# Charge and shape at the surface of a CdiI immunity protein

The target, a CdiI immunity protein domain-containing protein from Curtobacterium, posed a problem of solvation. The site spanned helices and loops, where many acidic side chains lay among basic, aromatic and small nonpolar ones. A binder covering such a surface has to make up for the water it strips from charged groups. All structures and outcomes here are model predictions, and experiments might show something different.

Target sequence: MENNEFFREVAARAPEFKSLLAAEFNYDWELDWPDVESVLVHDLDGASYSENEQYRDELDYLLDALPTEGVADEFFKFVGSGLSPKADLGKSARTWMVELRDRVEKNCAIKEGDAG

Starting 71-residue minibinder: PALIIFIILELLLAIIRILRARLRIEEEAEEREEEGETEEDRREDAREFAFVVRSNLRRASPNISAAILNQ

The two are predicted to dock like this:
Amino acid sequence: MENNEFFREVAARAPEFKSLLAAEFNYDWELDWPDVESVLVHDLDGASYSENEQYRDELDYLLDALPTEGVADEFFKFVGSGLSPKADLGKSARTWMVELRDRVEKNCAIKEGDAG
Amino acid sequence: PALIIFIILELLLAIIRILRARLRIEEEAEEREEEGETEEDRREDAREFAFVVRSNLRRASPNISAAILNQ
């Protein structure tokens, strides 16, 4: 009922991650990418320090705003992602987001010397 | 010579992917026209398109993209 308004606000506060979920992982994403890992290598590991900082900050917000597995799963459906972490990776959406947050935090540490 | 061919092929693939993304976003916008479209919807579409452009340019020329994006 009012969950759609809540999810719109949540997505508006996480624009880079929403774009990753909806635009990069569109419903035809497998035409462009062999697997999920290749997307993450390209869009996270290959992105700049500031882009990884933004993902980290957005994921921190998202994990706080979406505290349960069920709510996080509904958020992925709401943004129209072509990715189902359970079907594609065997993980809950929250578990995957935690792994992504850790990944981008490590990327920030590696890239901080480059941002100088 | 083999590097030049690779770059040309990657640019062609990037163009195709960008065109597909534009068509998908326009199709979704046409569907929203029946339900009404807001300024926020248009801004969201623009952000998604910009994301796809940025992603495909990075994919097509990783050395060039890395230099540009890290400046």

The starting design, which had no reliable placement on the target, served as the first lead. Each variant was made from the current lead and compared with it.

## The binder's two helices

The first variant changed R to W at position 20 and R to L at position 24 in the binder's first helix, and R to V at position 47 in its second. None of these arginines had contacts that could be assigned. Our model suggested that the changes hindered recognition of the target. The complex remained uncertain, though losing positive charge may have been unhelpful against an acidic protein.

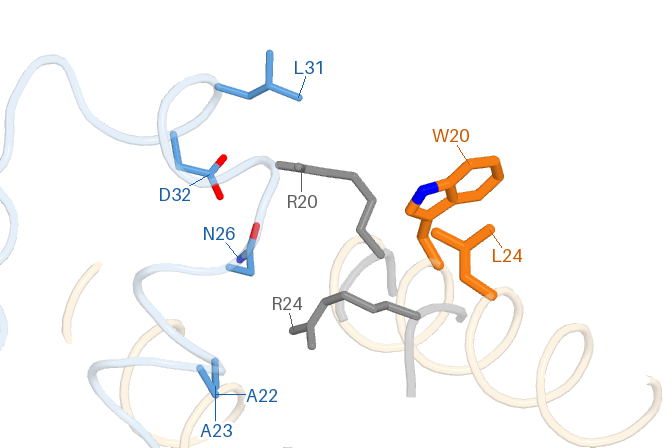
R to W at position 20 and R to L at position 24 near target A22, A23, N26, L31 and D32, with old side chains gray, new ones orange and target residues blue. In every panel, a dashed line is a polar contact in that particular model; only those that persist from model to model count as bonds in the text.

Next came E to D at position 48 and F to Y at position 51, both in the second helix and likewise without known partners. The predicted effect was a probable improvement, and this variant became the current lead. Binder D48 formed a salt bridge with target K18, hydrogen-bonded to S19 and rested against A23. Binder Y51 lay against target E16, S19, L20, E24 and D43, hydrogen-bonding to D43 and Y55. A short carboxylate and a polar-tipped ring plausibly suited this mixed surface, but neither change was tested alone.

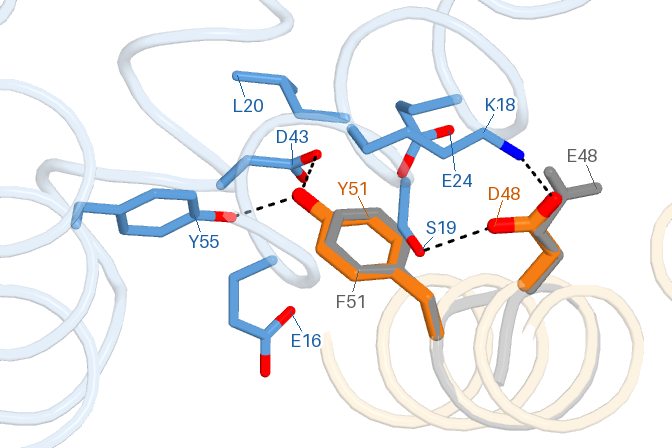
E to D at position 48 and F to Y at position 51, with target E16, K18, S19, L20, E24, D43 and Y55.

## The target's loop and its flanking helices

The change of R to H at position 59 replaced a second-helix arginine that hydrogen-bonded to the backbone of target D32 and lay against W33 and H42. Its own backbone also bonded to target H42. For this binder, predicted association was disfavored relative to the current lead. No dependable placement emerged, perhaps because histidine is too short to reach the loop backbone.

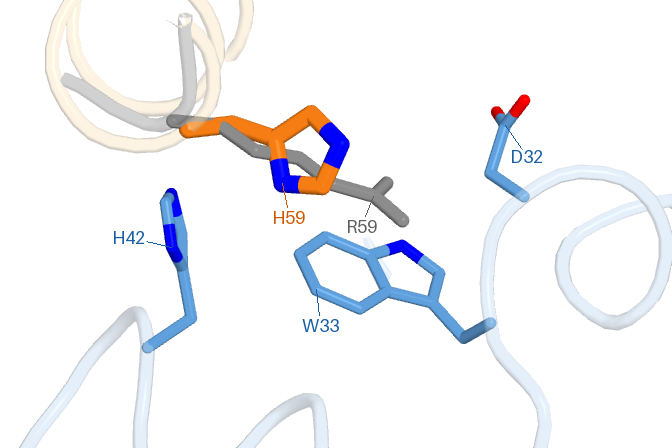
R to H at position 59, with target D32, W33 and H42.

Another variant combined R to A at position 20, E to F at position 44 and Y to F at position 51. Binder R20 had paired with target D32, E44 with target K18, and Y51 had hydrogen-bonded to target D43 and Y55. Our model suggested that this greatly hindered recognition. The binding geometry became uncertain, plausibly because polar links in both binder helices were removed together.

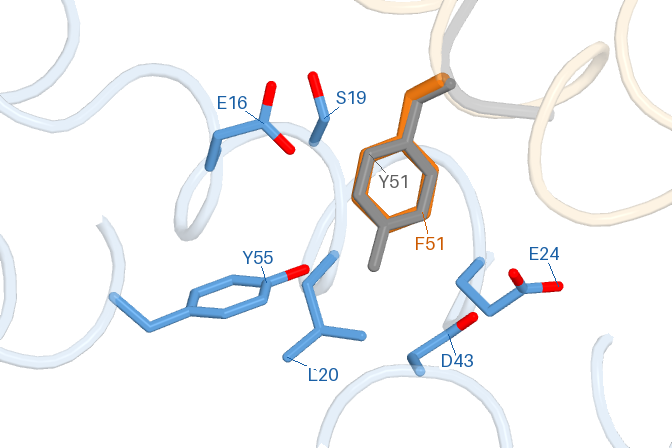
Y to F at position 51, with target E16, S19, L20, E24, D43 and Y55.

E to F at position 40 and D to H at position 41 were then tried with R to V at position 59. Binder E40 had only grazed target A12, D41 had formed a salt bridge with target R8, and R59 had reached the loop at target D32 and W33. The prediction was a probable large impairment, with no trustworthy complex. Valine cannot reproduce arginine's side-chain hydrogen bond, although the other changes may have contributed.

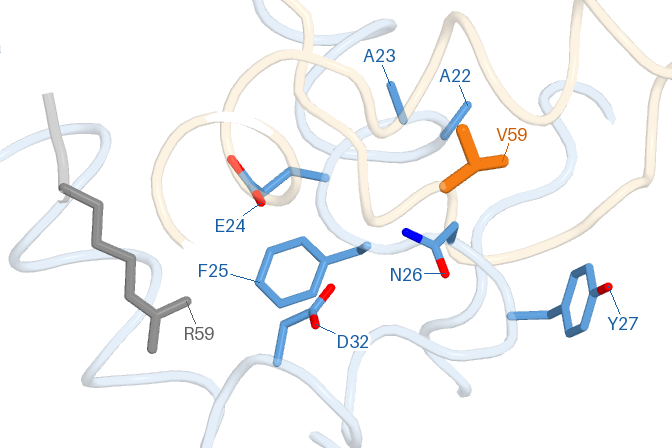
R to V at position 59, laid onto the earlier design's pose, with target A22, A23, E24, F25, N26, Y27 and D32.

R to Q at position 59 was tested alone, again replacing the arginine beside target D32, W33 and H42. The modelled association was less favorable than that of the current lead, and the binder found no settled position. Glutamine can donate hydrogen bonds, so its result, like histidine's, suggested that reach or positive charge also mattered.

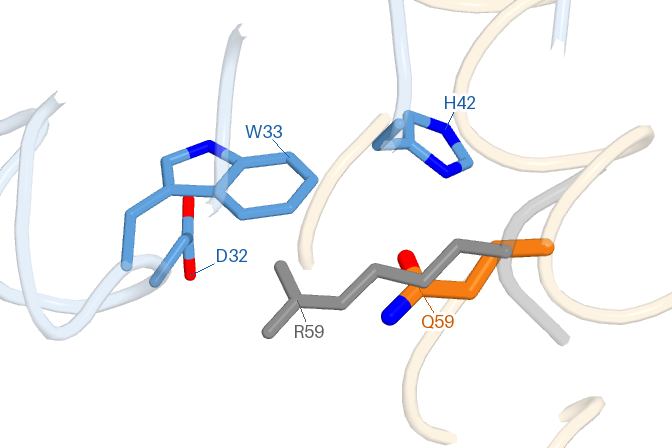
R to Q at position 59, with target D32, W33 and H42.

I to L at position 25 altered a first-helix residue with no persistent target contact. Our model suggested that it made little difference to recognition, and it was not kept. The leucine also stayed clear of the target, which probably explained the tolerance. Elsewhere, binder R24 gained contact with target Y27, while binder R47 lost contact with target P15.

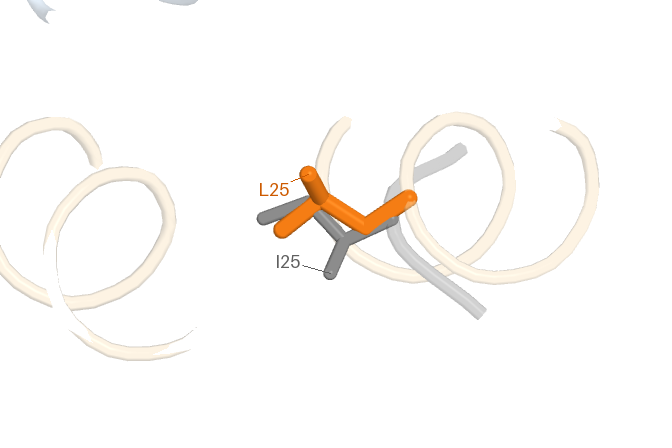
I to L at position 25, with no target residue close enough to be drawn.

## The patch around target S19 and D43

D to E at position 48 was paired with Y to I at position 51. The binder's aspartate had engaged target K18, S19 and A23, and its tyrosine had covered the patch around target L20, E24 and D43. The computed result was a probable severe impairment. No reliable arrangement remained. Isoleucine presumably lacked the ring's broad surface and glutamate may have overreached, but their effects could not be separated.

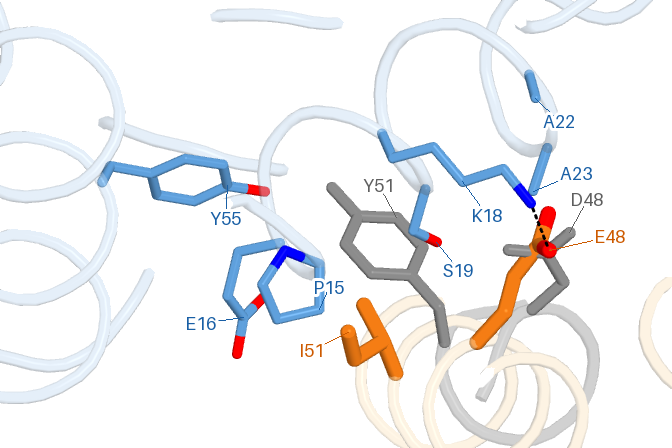
D to E at position 48 and Y to I at position 51, with target P15, E16, K18, S19, A22, A23 and Y55.

The following variant carried E to S at position 40, which had brushed target A12, and Y to F at position 51, removing the hydroxyl that bonded to target D43 and Y55. Its predicted association was on par with the current lead, which was retained. Binder S40 made no lasting contact, while F51 still covered target S19, L20, E24 and D43. Binder S55 gained hydrogen bonds to target H42 and D43, and binder R58 paired with D43. The salt bridge from binder D41 to target R8 was lost, as was the backbone bond from binder R59 to target H42.

The hydroxyl therefore looked dispensable here, perhaps because neighbors took over at target D43. This also cast suspicion on the changes at positions 20 and 44 in the earlier phenylalanine variant.

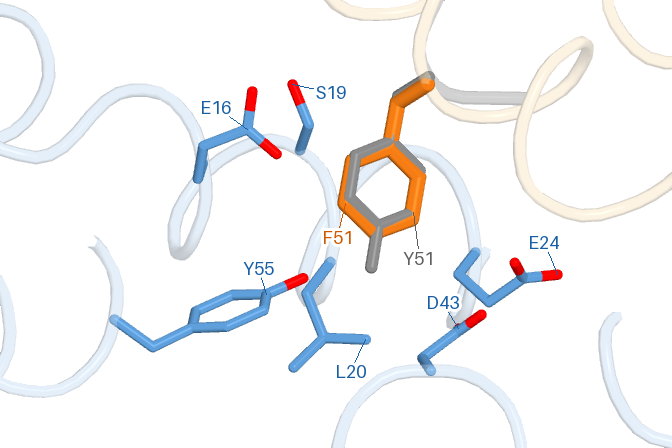
Y to F at position 51, with target E16, S19, L20, E24, D43 and Y55.

R to A at position 24 and E to H at position 44 accompanied Y to E at position 51. The old residues had touched target N26, K18 and the patch around D43, respectively. Our model suggested that recognition suffered greatly, and it could not place the binder with confidence. A carboxylate among target E16, E24 and D43 would probably be repelled, and the salt bridge from position 44 was also sacrificed.

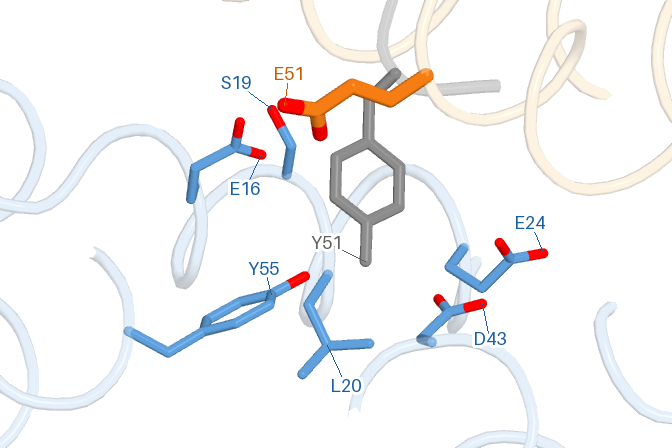
Y to E at position 51, laid onto the earlier design's pose, with target E16, S19, L20, E24, D43 and Y55.

D to M at position 48 and R to K at position 59 replaced the binder's links to target K18 and S19 and to the D32 backbone. The modelled effect was a probable impairment. Binder M48 still touched target S19 and A23 but made neither the salt bridge nor the hydrogen bond. Binder K59 kept the bond to target D32 and the contacts with W33 and H42, losing only the backbone bond to H42. Since lysine preserved so much, position 48 seemed the likelier cause.

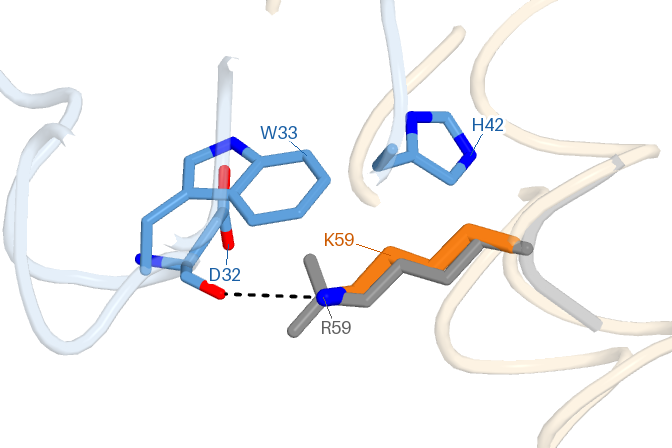
R to K at position 59, with target D32, W33 and H42.

## The edges of the site

R to P at position 54 came with R to H at position 58. Binder R54 had formed salt bridges with target E16 and E51, while R58 had paired with target E51 and leaned on H42 and A47. For this binder, predicted association was strongly disfavored, and its placement was unresolved. Beyond the lost charge pairs, proline may have distorted the second helix.

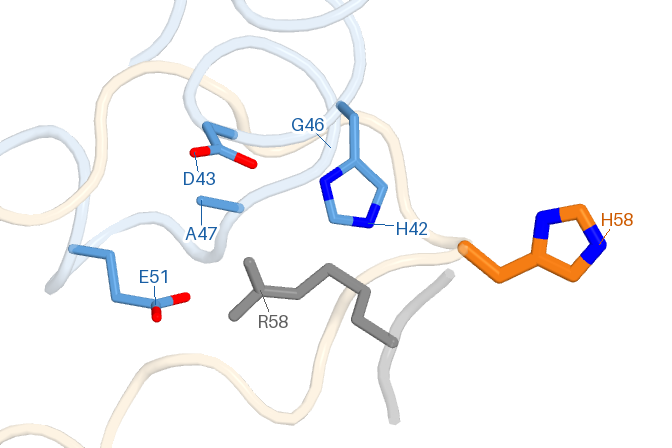
R to H at position 58, laid onto the earlier design's pose, with target H42, D43, G46, A47 and E51.

E to R at position 28 reversed the charge of a first-helix residue that had no regular target partner. Our model suggested that it enhanced recognition, and this variant became the current lead. Binder R28 sat near the like-charged target K18, which did not explain the gain. However, binder R24 now lay against target Y27, and binder E27 hydrogen-bonded to it. Those contacts, or a more positive overall charge, may have helped.

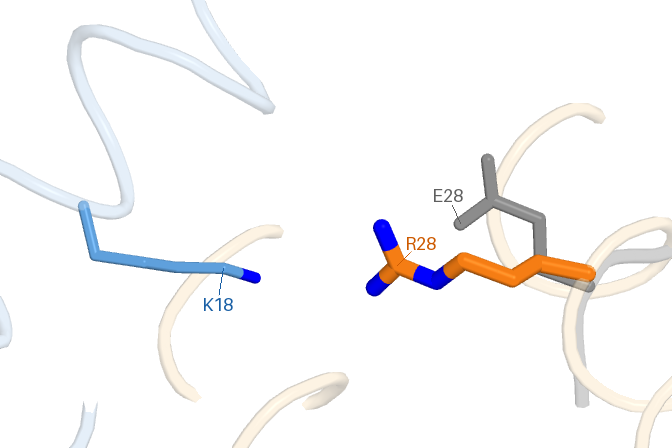
E to R at position 28, with target K18.

Three changes followed: D to W at position 48, V to F at position 52 and S to Y at position 55. Binder D48 had engaged target K18 and S19, V52 had rested on target A23, and S55 had hydrogen-bonded to target E24 and, through its backbone, to H42. The prediction was a probable large impairment, with no credible docking. These small residues sat close to the target, so aromatic rings likely crowded the interface.

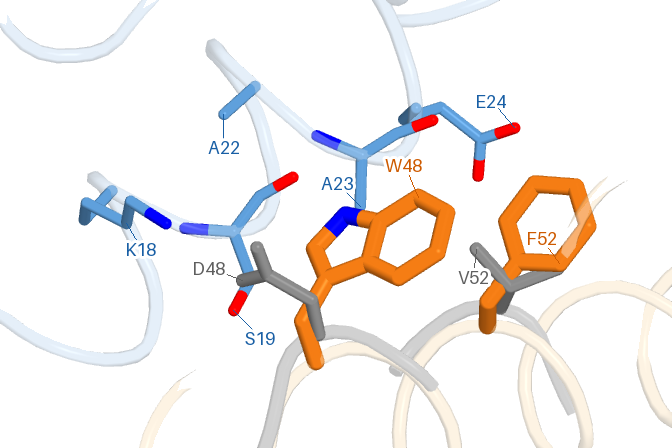
D to W at position 48 and V to F at position 52, laid onto the earlier design's pose, with target K18, S19, A22, A23 and E24.

R to Y at position 20 was combined with E to R at position 40 and E to P at position 44. Binder R20 and E44 had paired with target D32 and K18, while E40 had skimmed target A12. Computed association was heavily disfavored relative to the current lead, and the complex was poorly defined. Losing those salt bridges and putting proline in a helix were both plausible causes.

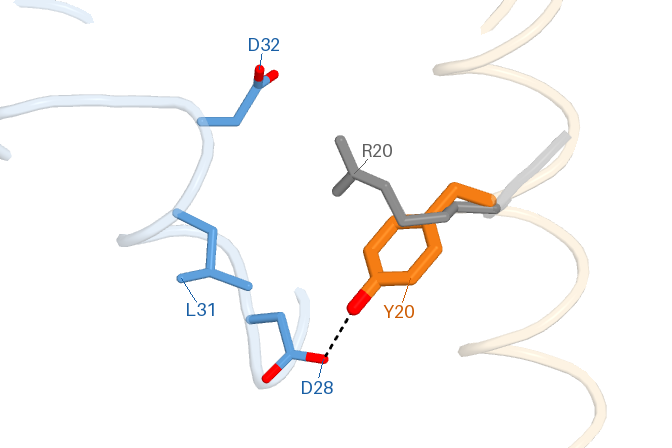
R to Y at position 20, with target D28, L31 and D32.

L to A at position 9 shortened a first-helix side chain that made no sustained target contact. Our model suggested that recognition was essentially unaffected, and the lead stayed as it was. The alanine was also out of contact, consistent with a position outside the interface.

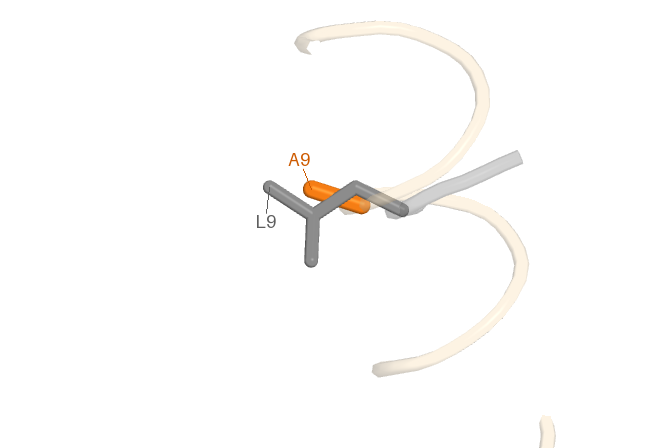
L to A at position 9, with no target residue close enough to be drawn.

D to Y at position 41, R to Q at position 58 and P to T at position 62 all fell in the second helix. In the current lead, binder D41 and P62 had no stable target contacts, while R58 touched target A47 and paired with target E51. The predicted effect was a probable large improvement, and all three changes were carried forward. Binder Y41 only brushed target R8, Q58 lightly met target H42, and T62 had no steady partner. These sparse contacts did not explain the gain. Removing proline may have steadied the helix, but no variant isolated that change.

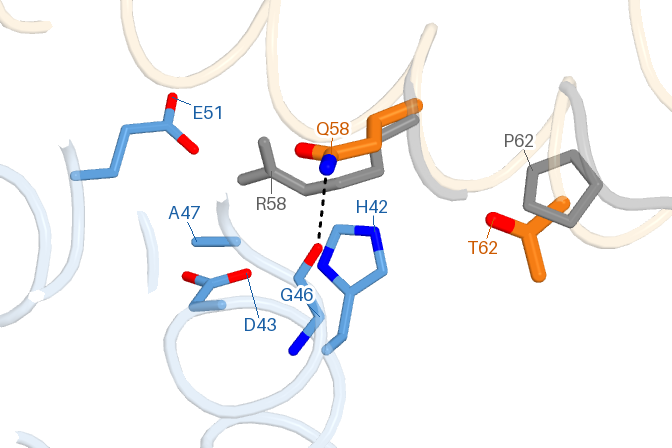
R to Q at position 58 and P to T at position 62, with target H42, D43, G46, A47 and E51.

## The whole interface

That last variant was the best overall, predicted to be far better than the start and with a confidently modelled interface. It carried the changes to R28, Y41, D48, Y51, Q58 and T62.

Final sequence: PALIIFIILELLLAIIRILRARLRIEERAEEREEEGETEEYRREDARDFAYVVRSNLQRASTNISAAILNQ

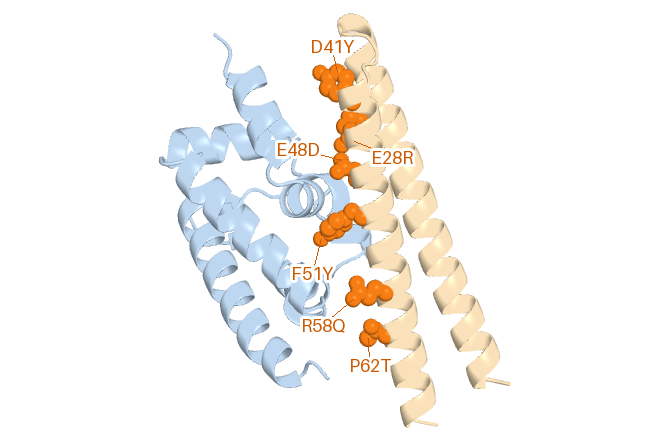
The final complex, with the target pale blue, the binder pale orange and side chains that differ from the start shown as orange spheres.

The predictions favored a second helix with an aromatic ring at position 51, over target S19, L20, E24 and D43, and acids at positions 44 and 48 facing target K18. The favored designs kept small side chains at position 52, against target A23, and position 55, hydrogen-bonding to target E24. They also kept arginine at position 54 for target E16 and E51. Position 59 appeared to need a long, positive side chain reaching target D32 and W33, with arginine the best supported. In the first helix, binder R17 and R20 paired with target D32, R24 and E27 met target Y27, and arginine was preferred to glutamate at position 28.

The predictions argued against shorter side chains at position 59. Less directly, since the changes came in groups, they disfavored nonaromatic residues at position 51, bulky rings at positions 48, 52 and 55, proline in the second helix, and loss of the charge pairs with target K18 and D32.